# Designing a minibinder for a bacterial CoA-binding domain-containing protein

The site on this bacterial CoA-binding domain-containing protein posed a problem of mixed chemistry. Leucine, valine, proline and tyrosine side chains lay alongside charged and hydroxyl-bearing ones, so a helical minibinder of 76 residues had to cover nonpolar surface without stranding polar groups away from water.

Target sequence: MSKTLVVGASTNPGRYSNTAIRRLVDNNIETTAFGIRGGTVSGVQIKDNLVDFQNIDTVTLYLSPKNQKEYYQQVVDLKPKRVIFNPGTENPEFYKILENAGIAVEVSCTLVLLATGQY

Starting binder sequence: MSESLKKQYKDLKEDAKILMKMIREARANGESTKRLEKNLRQLLDALKNKEKDFRAAGNDEVTPIIEEIEEFLKNQ

In silico complex, binder last:
Amino acid sequence: MSKTLVVGASTNPGRYSNTAIRRLVDNNIETTAFGIRGGTVSGVQIKDNLVDFQNIDTVTLYLSPKNQKEYYQQVVDLKPKRVIFNPGTENPEFYKILENAGIAVEVSCTLVLLATGQY
Amino acid sequence: MSESLKKQYKDLKEDAKILMKMIREARANGESTKRLEKNLRQLLDALKNKEKDFRAAGNDEVTPIIEEIEEFLKNQ
Repeated sequence: MSKTLVVGASTNPGRYSNTAIRRLVDNNIETTAFGIRGGTVSGVQIKDNLVDFQNIDTVTLYLSPKNQKEYYQQVVDLKPKRVIFNPGTENPEFYKILENAGIAVEVSCTLVLLATGQY
Repeated sequence: MSESLKKQYKDLKEDAKILMKMIREARANGESTKRLEKNLRQLLDALKNKEKDFRAAGNDEVTPIIEEIEEFLKNQ
């Protein structure tokens, strides 16, 4: 079963990453979460260290391009099959890093992919 | 069955409202809305393609929701 890591996770229900976690779980997707403030959403514990994650198929980003910079290598080291750049996270610099590492770049919206059966 | 269609409709409706909110926020911040509009049109297409099925499953609000999304997109 494909495992998803939500990067930029939040317990604030006004954040789109919060909705994404709930929706991933509702769609029976194995869901893990990384965020600097911790907490739990829909039974998923938000961890604050990217090295704690293994066997990640999909990384879905809810971080601004500025906040992505410190995680470039850590995301590459997770060796996901794809990284999804949700609206507001677009980062051509990171696209190039990921593509050079053989990781697929998907510029899309996780909620739309889930709702239309394309995830 | 009809429960799967109710869930799909609920998810599509919620996501459409989220995207409309994102578009309003991006507009307020002077940011491009082009990708968000494309995403909202994908949801609109999904709603329209199954509109009859959603109504038959008991989602009476589907036609008004489609109209709301269409009006929102026109007023960009």

Every structure and outcome here came from computer prediction, with no experimental measurement behind it.

At the start, binder helix 1 ran past target Tyr16, Arg23, Asp26, Leu111 and Ala115, while helix 2 faced target Pro87, Val107 and Val112. Each mutant was built on, and compared with, the working design, meaning the best one up to that point.

## Asp11→Tyr + Ile18→Met + Arg35→Val

Predicted binding was improved, and this mutant became the working design. On binder helix 1, Tyr11 gave up the aspartate's salt bridge to target Arg23 but still lay against that residue, and it hydrogen-bonded to target Asp26. Met18 kept the contact with target Tyr16 and also reached Leu111. On helix 2, Val35 retained the packing against target Val107 while losing the arginine's bonds to Glu90 and the Phe85 backbone.

Nearby, binder Lys7 formed a salt bridge with target Asp26, binder Gln8 bonded to the target's Ala115 backbone, and binder Leu19 met target Val112. Binder Glu14 lost its bridge to target Arg22. Better packing may have outweighed the lost charge pairs, though no single mutation could be credited.

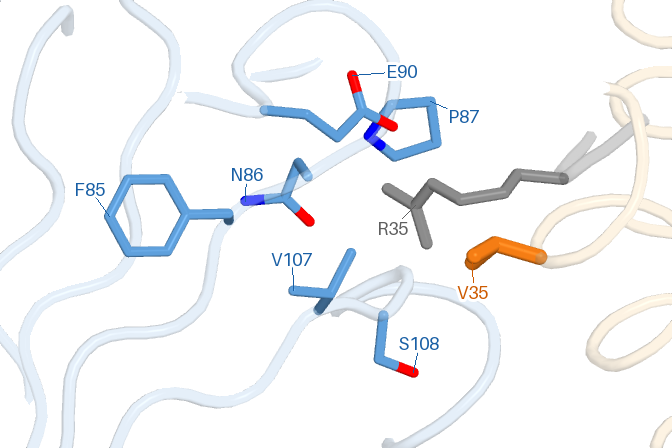
Arg35→Val near target Phe85, Pro87, Glu90 and Val107, with the old side chain gray, the new one orange and target residues blue. Throughout, dashed lines are the polar contacts of just the one model drawn; the text follows the consensus of the predictions, so the two can differ.

## Lys7→Asn + Val35→Ile + Gln42→Leu

This mutant ranked about level with the working design and was not kept. Asn7, on binder helix 1, lost the lysine's salt bridge to target Asp26. On helix 2, Ile35 rested on target Val107 as valine had, and Leu42, like glutamine, only grazed target Val112, Thr116 and Gln118. The bridge appeared dispensable, unless the other mutations masked its loss.

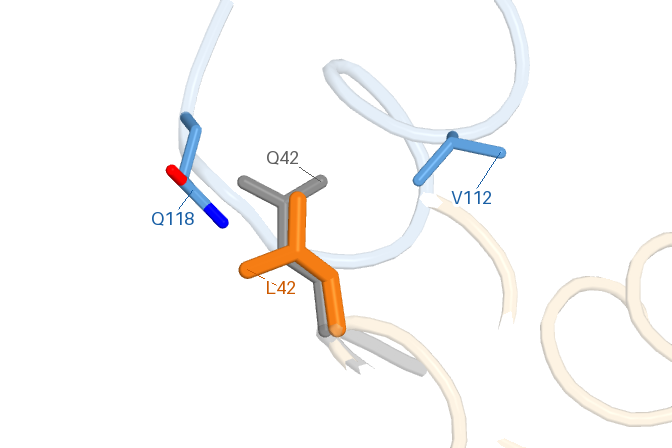
Gln42→Leu beside target Val112 and Gln118.

## Lys7→Arg + Leu36→Ser

Predicted binding was essentially unchanged, so the working design stayed as it was. Binder Arg7 kept the positive charge but scarcely reached target Asp26, and the small Ser36 on helix 2 gave up most of the leucine's contact with target Pro87. Binder Asn39 shifted from target Val112 to Ser108, and binder Ala46 settled against target Thr116. Either the weakened contacts mattered little or these adjustments compensated.

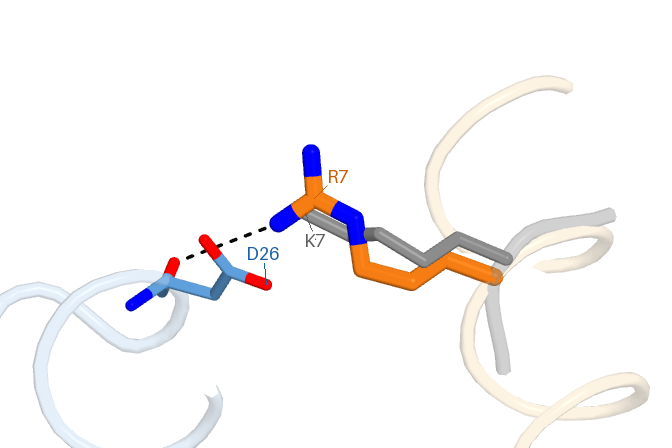
Lys7→Arg beside target Asp26.

## Glu14→Arg

This charge reversal was predicted to destabilize the complex and was discarded. Glu14, on binder helix 1, had formed a salt bridge with target Arg23, whereas Arg14 found no lasting partner. Exchanging an attraction for a like charge near the target arginine probably explained the loss.

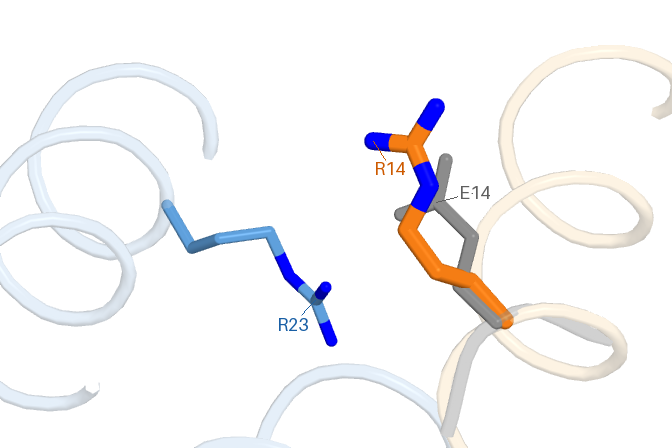
Glu14→Arg beside target Arg23.

## Gln8→Trp + Asn39→Lys

The mutant ranked far lower and was dropped. Binder Gln8 had hydrogen-bonded to the target's Ala115 backbone, and Asn39 on helix 2 had lain against target Val112. The model could not place the mutant with confidence, so its contacts were unknown. A bulky indole replacing a small amide, or a charge brought up to a valine, could each have been responsible.

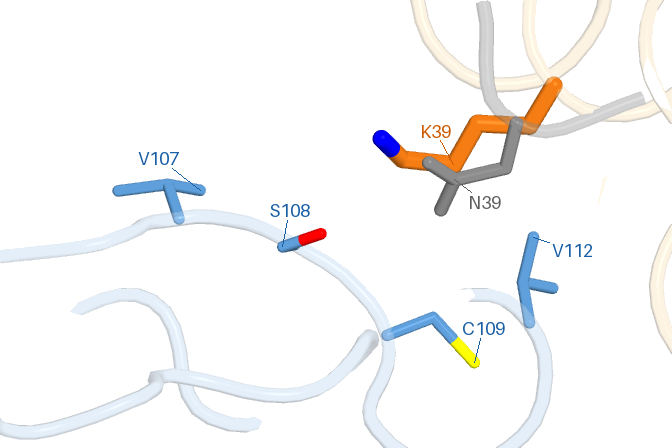
Asn39→Lys among target Val107, Ser108, Cys109 and Val112.

## Leu12→Gly

Predicted binding was sharply reduced, and leucine was retained. Leu12, on binder helix 1, had covered target Ala115, which glycine, lacking a side chain, could not do. Binder Gln8 also lost its backbone hydrogen bond to that alanine, and binder Leu43 left target Val112, although binder Ala46 met target Thr116. The leucine seemed to help seat both helices, and glycine's flexibility may also have weakened helix 1.

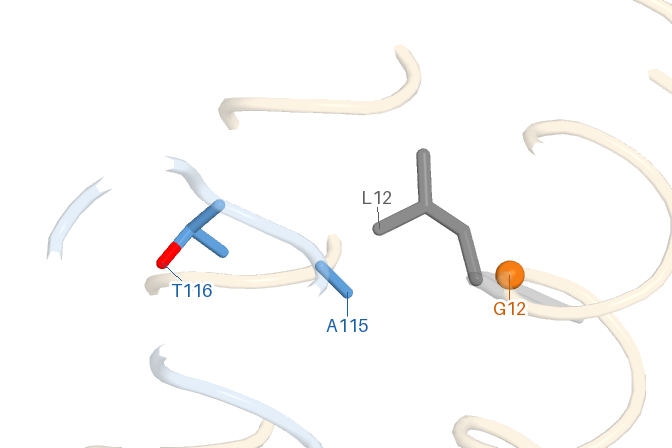
Leu12→Gly facing target Ala115 and Thr116.

## Ala46→Ser + Ile65→Leu

Together these mutations were predicted to stabilize the complex, and both entered the working design. Ser46, on binder helix 2, packed against target Thr116, which alanine had only brushed, while binder Asn39 lost contact with target Val112. Position 65, on helix 3, had no persistent target contact before or after. A small hydroxyl-bearing residue plausibly suited the threonine, but an indirect effect of Leu65 on the binder's fold could not be excluded.

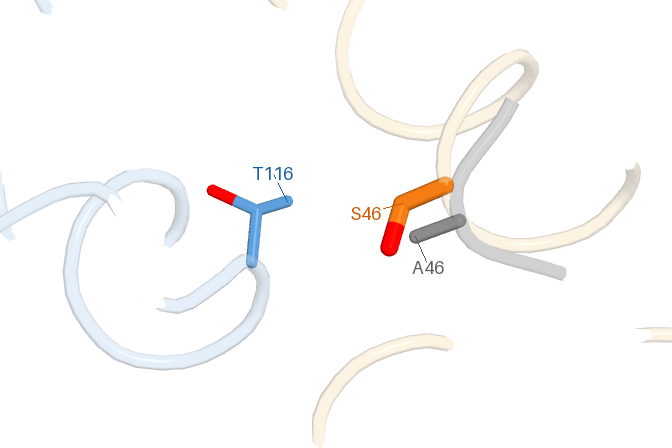
Ala46→Ser beside target Thr116.

## Lys7→Tyr + Glu14→Trp + Met22→Asp

Predicted binding was greatly reduced, and none of these helix 1 mutations was kept. No reliable binding orientation emerged. The mutations removed the charges that had paired binder Lys7 with target Asp26 and binder Glu14 with target Arg23. They also put a carboxylate where Met22 had packed against target Tyr16 and Pro87. Burying that charge against two rings would probably be costly, though its share of the loss was unknown.

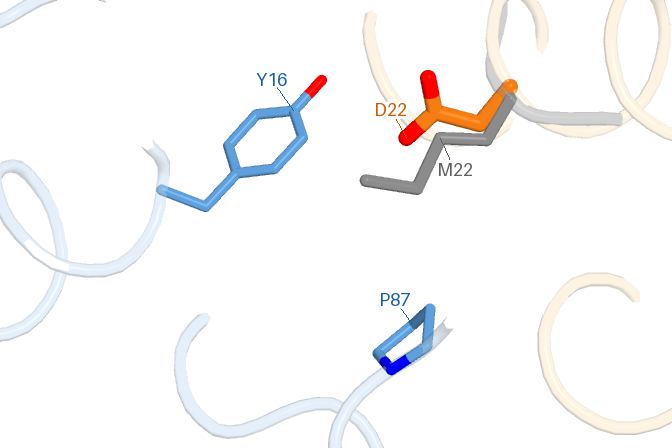
Met22→Asp near target Tyr16 and Pro87, with the mutant superimposed on the earlier design's pose.

## Gln42→Met

Methionine ranked higher and joined the working design. Gln42, on binder helix 2, had only skimmed target Ser108 and Thr116. Met42 packed against target Gln118, and binder Asp15 gained a contact with target Val112. Since leucine here had made only glancing contacts in a mutant that ranked no higher, methionine's length and flexibility may have mattered more than hydrophobicity alone.

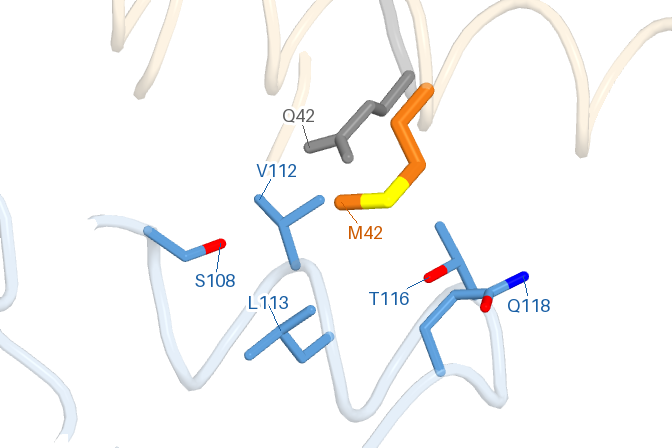
Gln42→Met among target Ser108, Val112, Thr116 and Gln118.

## Leu19→Tyr

This mutation was predicted to destabilize the complex severely and was rejected. Leu19, on binder helix 1, had rested on target Val112. Tyr19 touched both Val112 and Cys109, and binder Tyr11 gained target Ala115. However, binder Asp15 lost target Val112, and binder Met42 lost target Gln118. The larger ring may have wedged neighboring side chains out of place despite making extra contact itself.

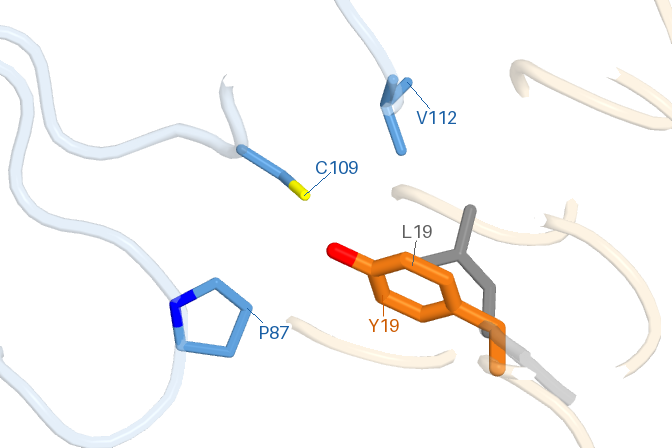
Leu19→Tyr near target Pro87, Cys109 and Val112.

## Leu19→Ile + Val35→Phe + Leu43→Glu

The combination ranked much lower, leaving the working design in place. Binder Ile19 hardly reached target Val112, while Phe35 spread from target Val107 onto Pro87, Glu90 and Ser108. Glu43, on helix 2, still lay against Val112 but now presented a charge to it. Binder Asn39 traded a hydrogen bond with target Ser108 for contact with Val112, and binder Asp15 and Met42 lost their packing on target Val112 and Gln118, respectively. The mismatched charge was a plausible cause, as was crowding by the phenylalanine.

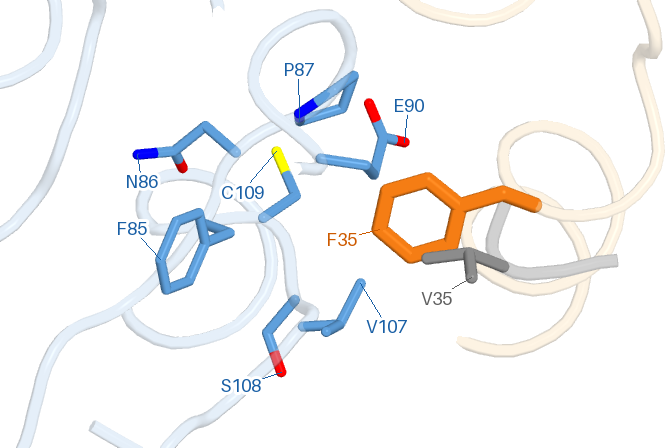
Val35→Phe among target Pro87, Glu90, Val107 and Ser108.

## Asn39→Leu

Leucine improved predicted binding and was carried forward. Asn39, on binder helix 2, had by now been hydrogen-bonding to target Ser108 and the Cys109 backbone. Leu39 instead packed against both residues and target Val112. Covering this patch with a medium-sized nonpolar side chain apparently offered more than the hydrogen bonds, which an unbound asparagine can also make with water.

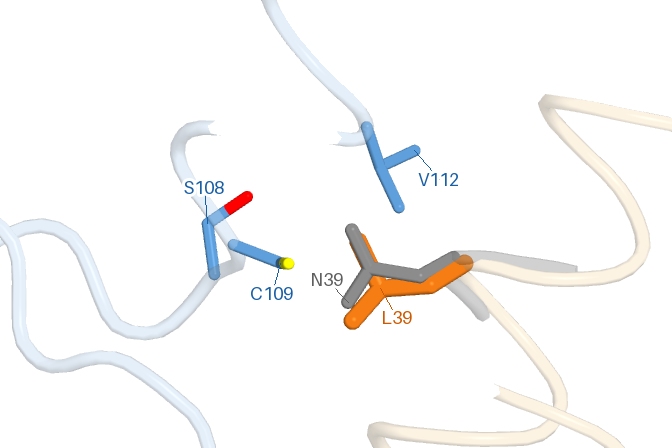
Asn39→Leu against target Ser108, Cys109 and Val112.

## Lys7→Ile + Leu19→Ala + Leu39→Tyr

A large drop in predicted binding ruled this mutant out. Its placement on the target was too uncertain to assign contacts. Binder Ile7 could not reproduce the salt bridge to target Asp26, Ala19 shortened a side chain that had met target Val112, and Tyr39 put a large ring where leucine had fitted against target Ser108, Cys109 and Val112. Earlier tolerance at position 7 cast more suspicion on the two leucine replacements.

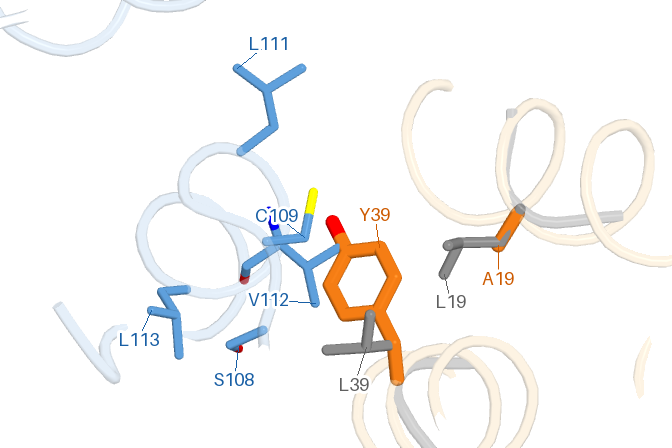
Leu39→Tyr and Leu19→Ala near target Ser108, Cys109 and Val112, with the mutant superimposed on the earlier design's pose.

## Asp15→Glu + Leu43→Arg

The pair was predicted to destabilize the complex strongly and was set aside. Again the model gave no dependable arrangement. Asp15, on binder helix 1, had bridged to target Arg23 while packing against Leu111, and the longer glutamate may not have fitted both. Binder Arg43 placed a charge where leucine had covered target Val112. Either mutation could have caused the loss.

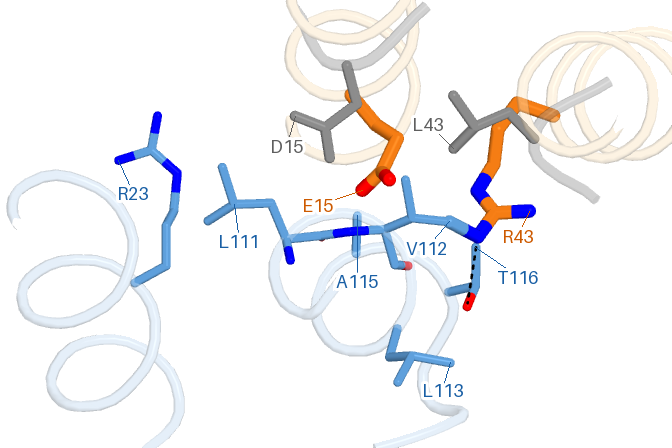
Asp15→Glu and Leu43→Arg near target Arg23, Leu111 and Val112.

## Asn29→Ala

Predicted binding stayed about the same, and the mutation was not adopted. Neither asparagine nor alanine at this position on binder helix 1 held a contact with the target, consistent with the lack of effect.

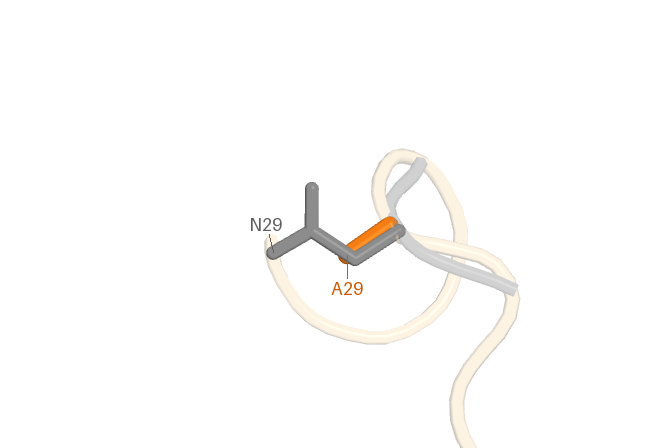
Asn29→Ala, with no target residue near enough to be drawn.

## Gln8→Asn + Ala16→Ser + Asn59→Val

This mutant ranked higher and became the working design. The shorter binder Asn8 preserved the hydrogen bond to the target's Ala115 backbone. Binder positions 16, on helix 1, and 59, in a loop, had no sustained target contact before or after. Binder Met42 gained contact with target Val112 as binder Leu19 lost it. These contacts did not clearly explain the gain.

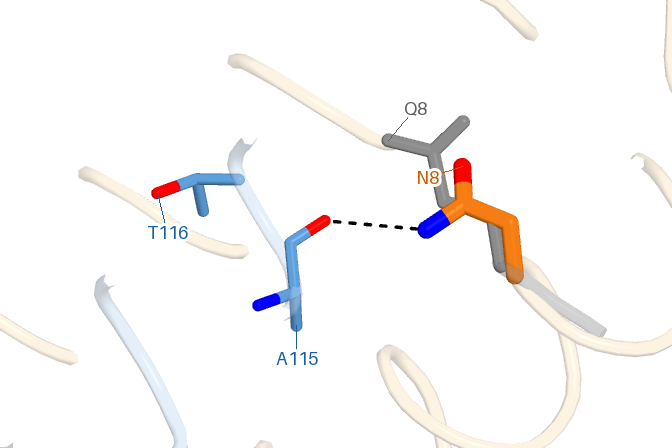
Gln8→Asn beside target Ala115 and Thr116.

## Leu12→Arg + Val35→Ala + Leu43→Glu

Predicted binding was reduced, and the mutations were not kept. Binder Arg12 still packed against target Ala115, adding a hydrogen bond to its backbone and contact with Thr116. But Ala35 no longer reached target Val107, and Glu43 only brushed target Val112 and Thr116. Binder Leu39 also left Val112 and binder Lys7 lost packing on target Asp26, while binder Met42 regained target Gln118. Thinner nonpolar coverage by helix 2 probably outweighed any benefit from the arginine.

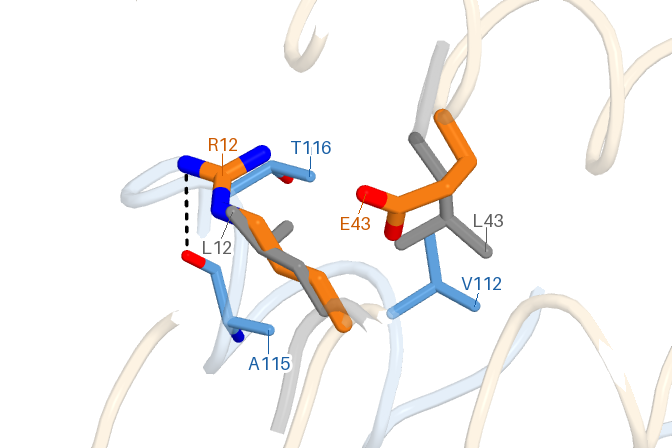
Leu12→Arg and Leu43→Glu near target Val112, Ala115 and Thr116.

## The final design

The best design overall carried Gln8→Asn + Asp11→Tyr + Ala16→Ser + Ile18→Met + Arg35→Val + Asn39→Leu + Gln42→Met + Ala46→Ser + Asn59→Val + Ile65→Leu. It ranked far higher than the starting binder, and its interface was predicted with confidence.

Final binder sequence: MSESLKKNYKYLKEDSKMLMKMIREARANGESTKVLEKLLRMLLDSLKNKEKDFRAAGVDEVTPLIEEIEEFLKNQ

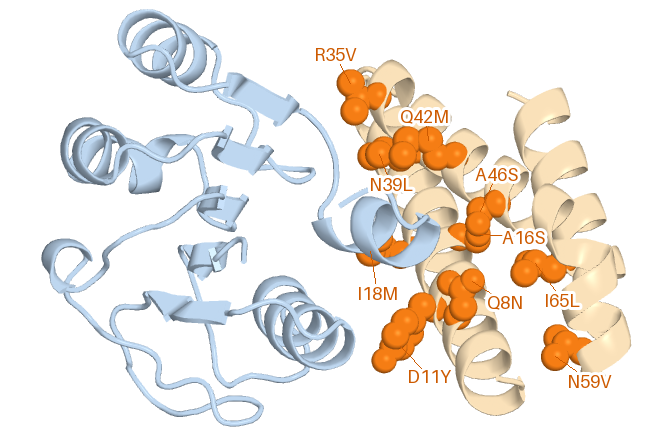
The final complex, with the target pale blue, the binder pale orange and side chains that differ from the start as orange spheres.

## What the target wants from a binder

The predictions favored medium-sized nonpolar side chains around target Val112, supplied by binder Leu39, Met42 and Leu43, with Leu12 covering target Ala115. Binder Leu19 was best left alone, although its contact with Val112 did not persist. The higher-ranking designs also placed binder Met18 and Met22 against target Tyr16 and Val35 against target Val107.

On the polar side, the predictions favored an acid at binder position 14 facing target Arg23, with Asp15 bridging to the same arginine. Binder Tyr11 bonded to target Asp26, an amide at position 8 bonded to the target's Ala115 backbone, and Ser46 met target Thr116, though none was tested alone. Binder positions 7 and 36 appeared more forgiving.

Single mutations argued against glycine at binder position 12, arginine at 14 and tyrosine at 19. Combined mutants suggested, less certainly, avoiding charges at 22, 39 and 43 and large aromatic rings at 8, 35 and 39. Throughout, the predictions favored side chains that fitted without displacing their neighbors, and extra contacts alone did not ensure a higher rank.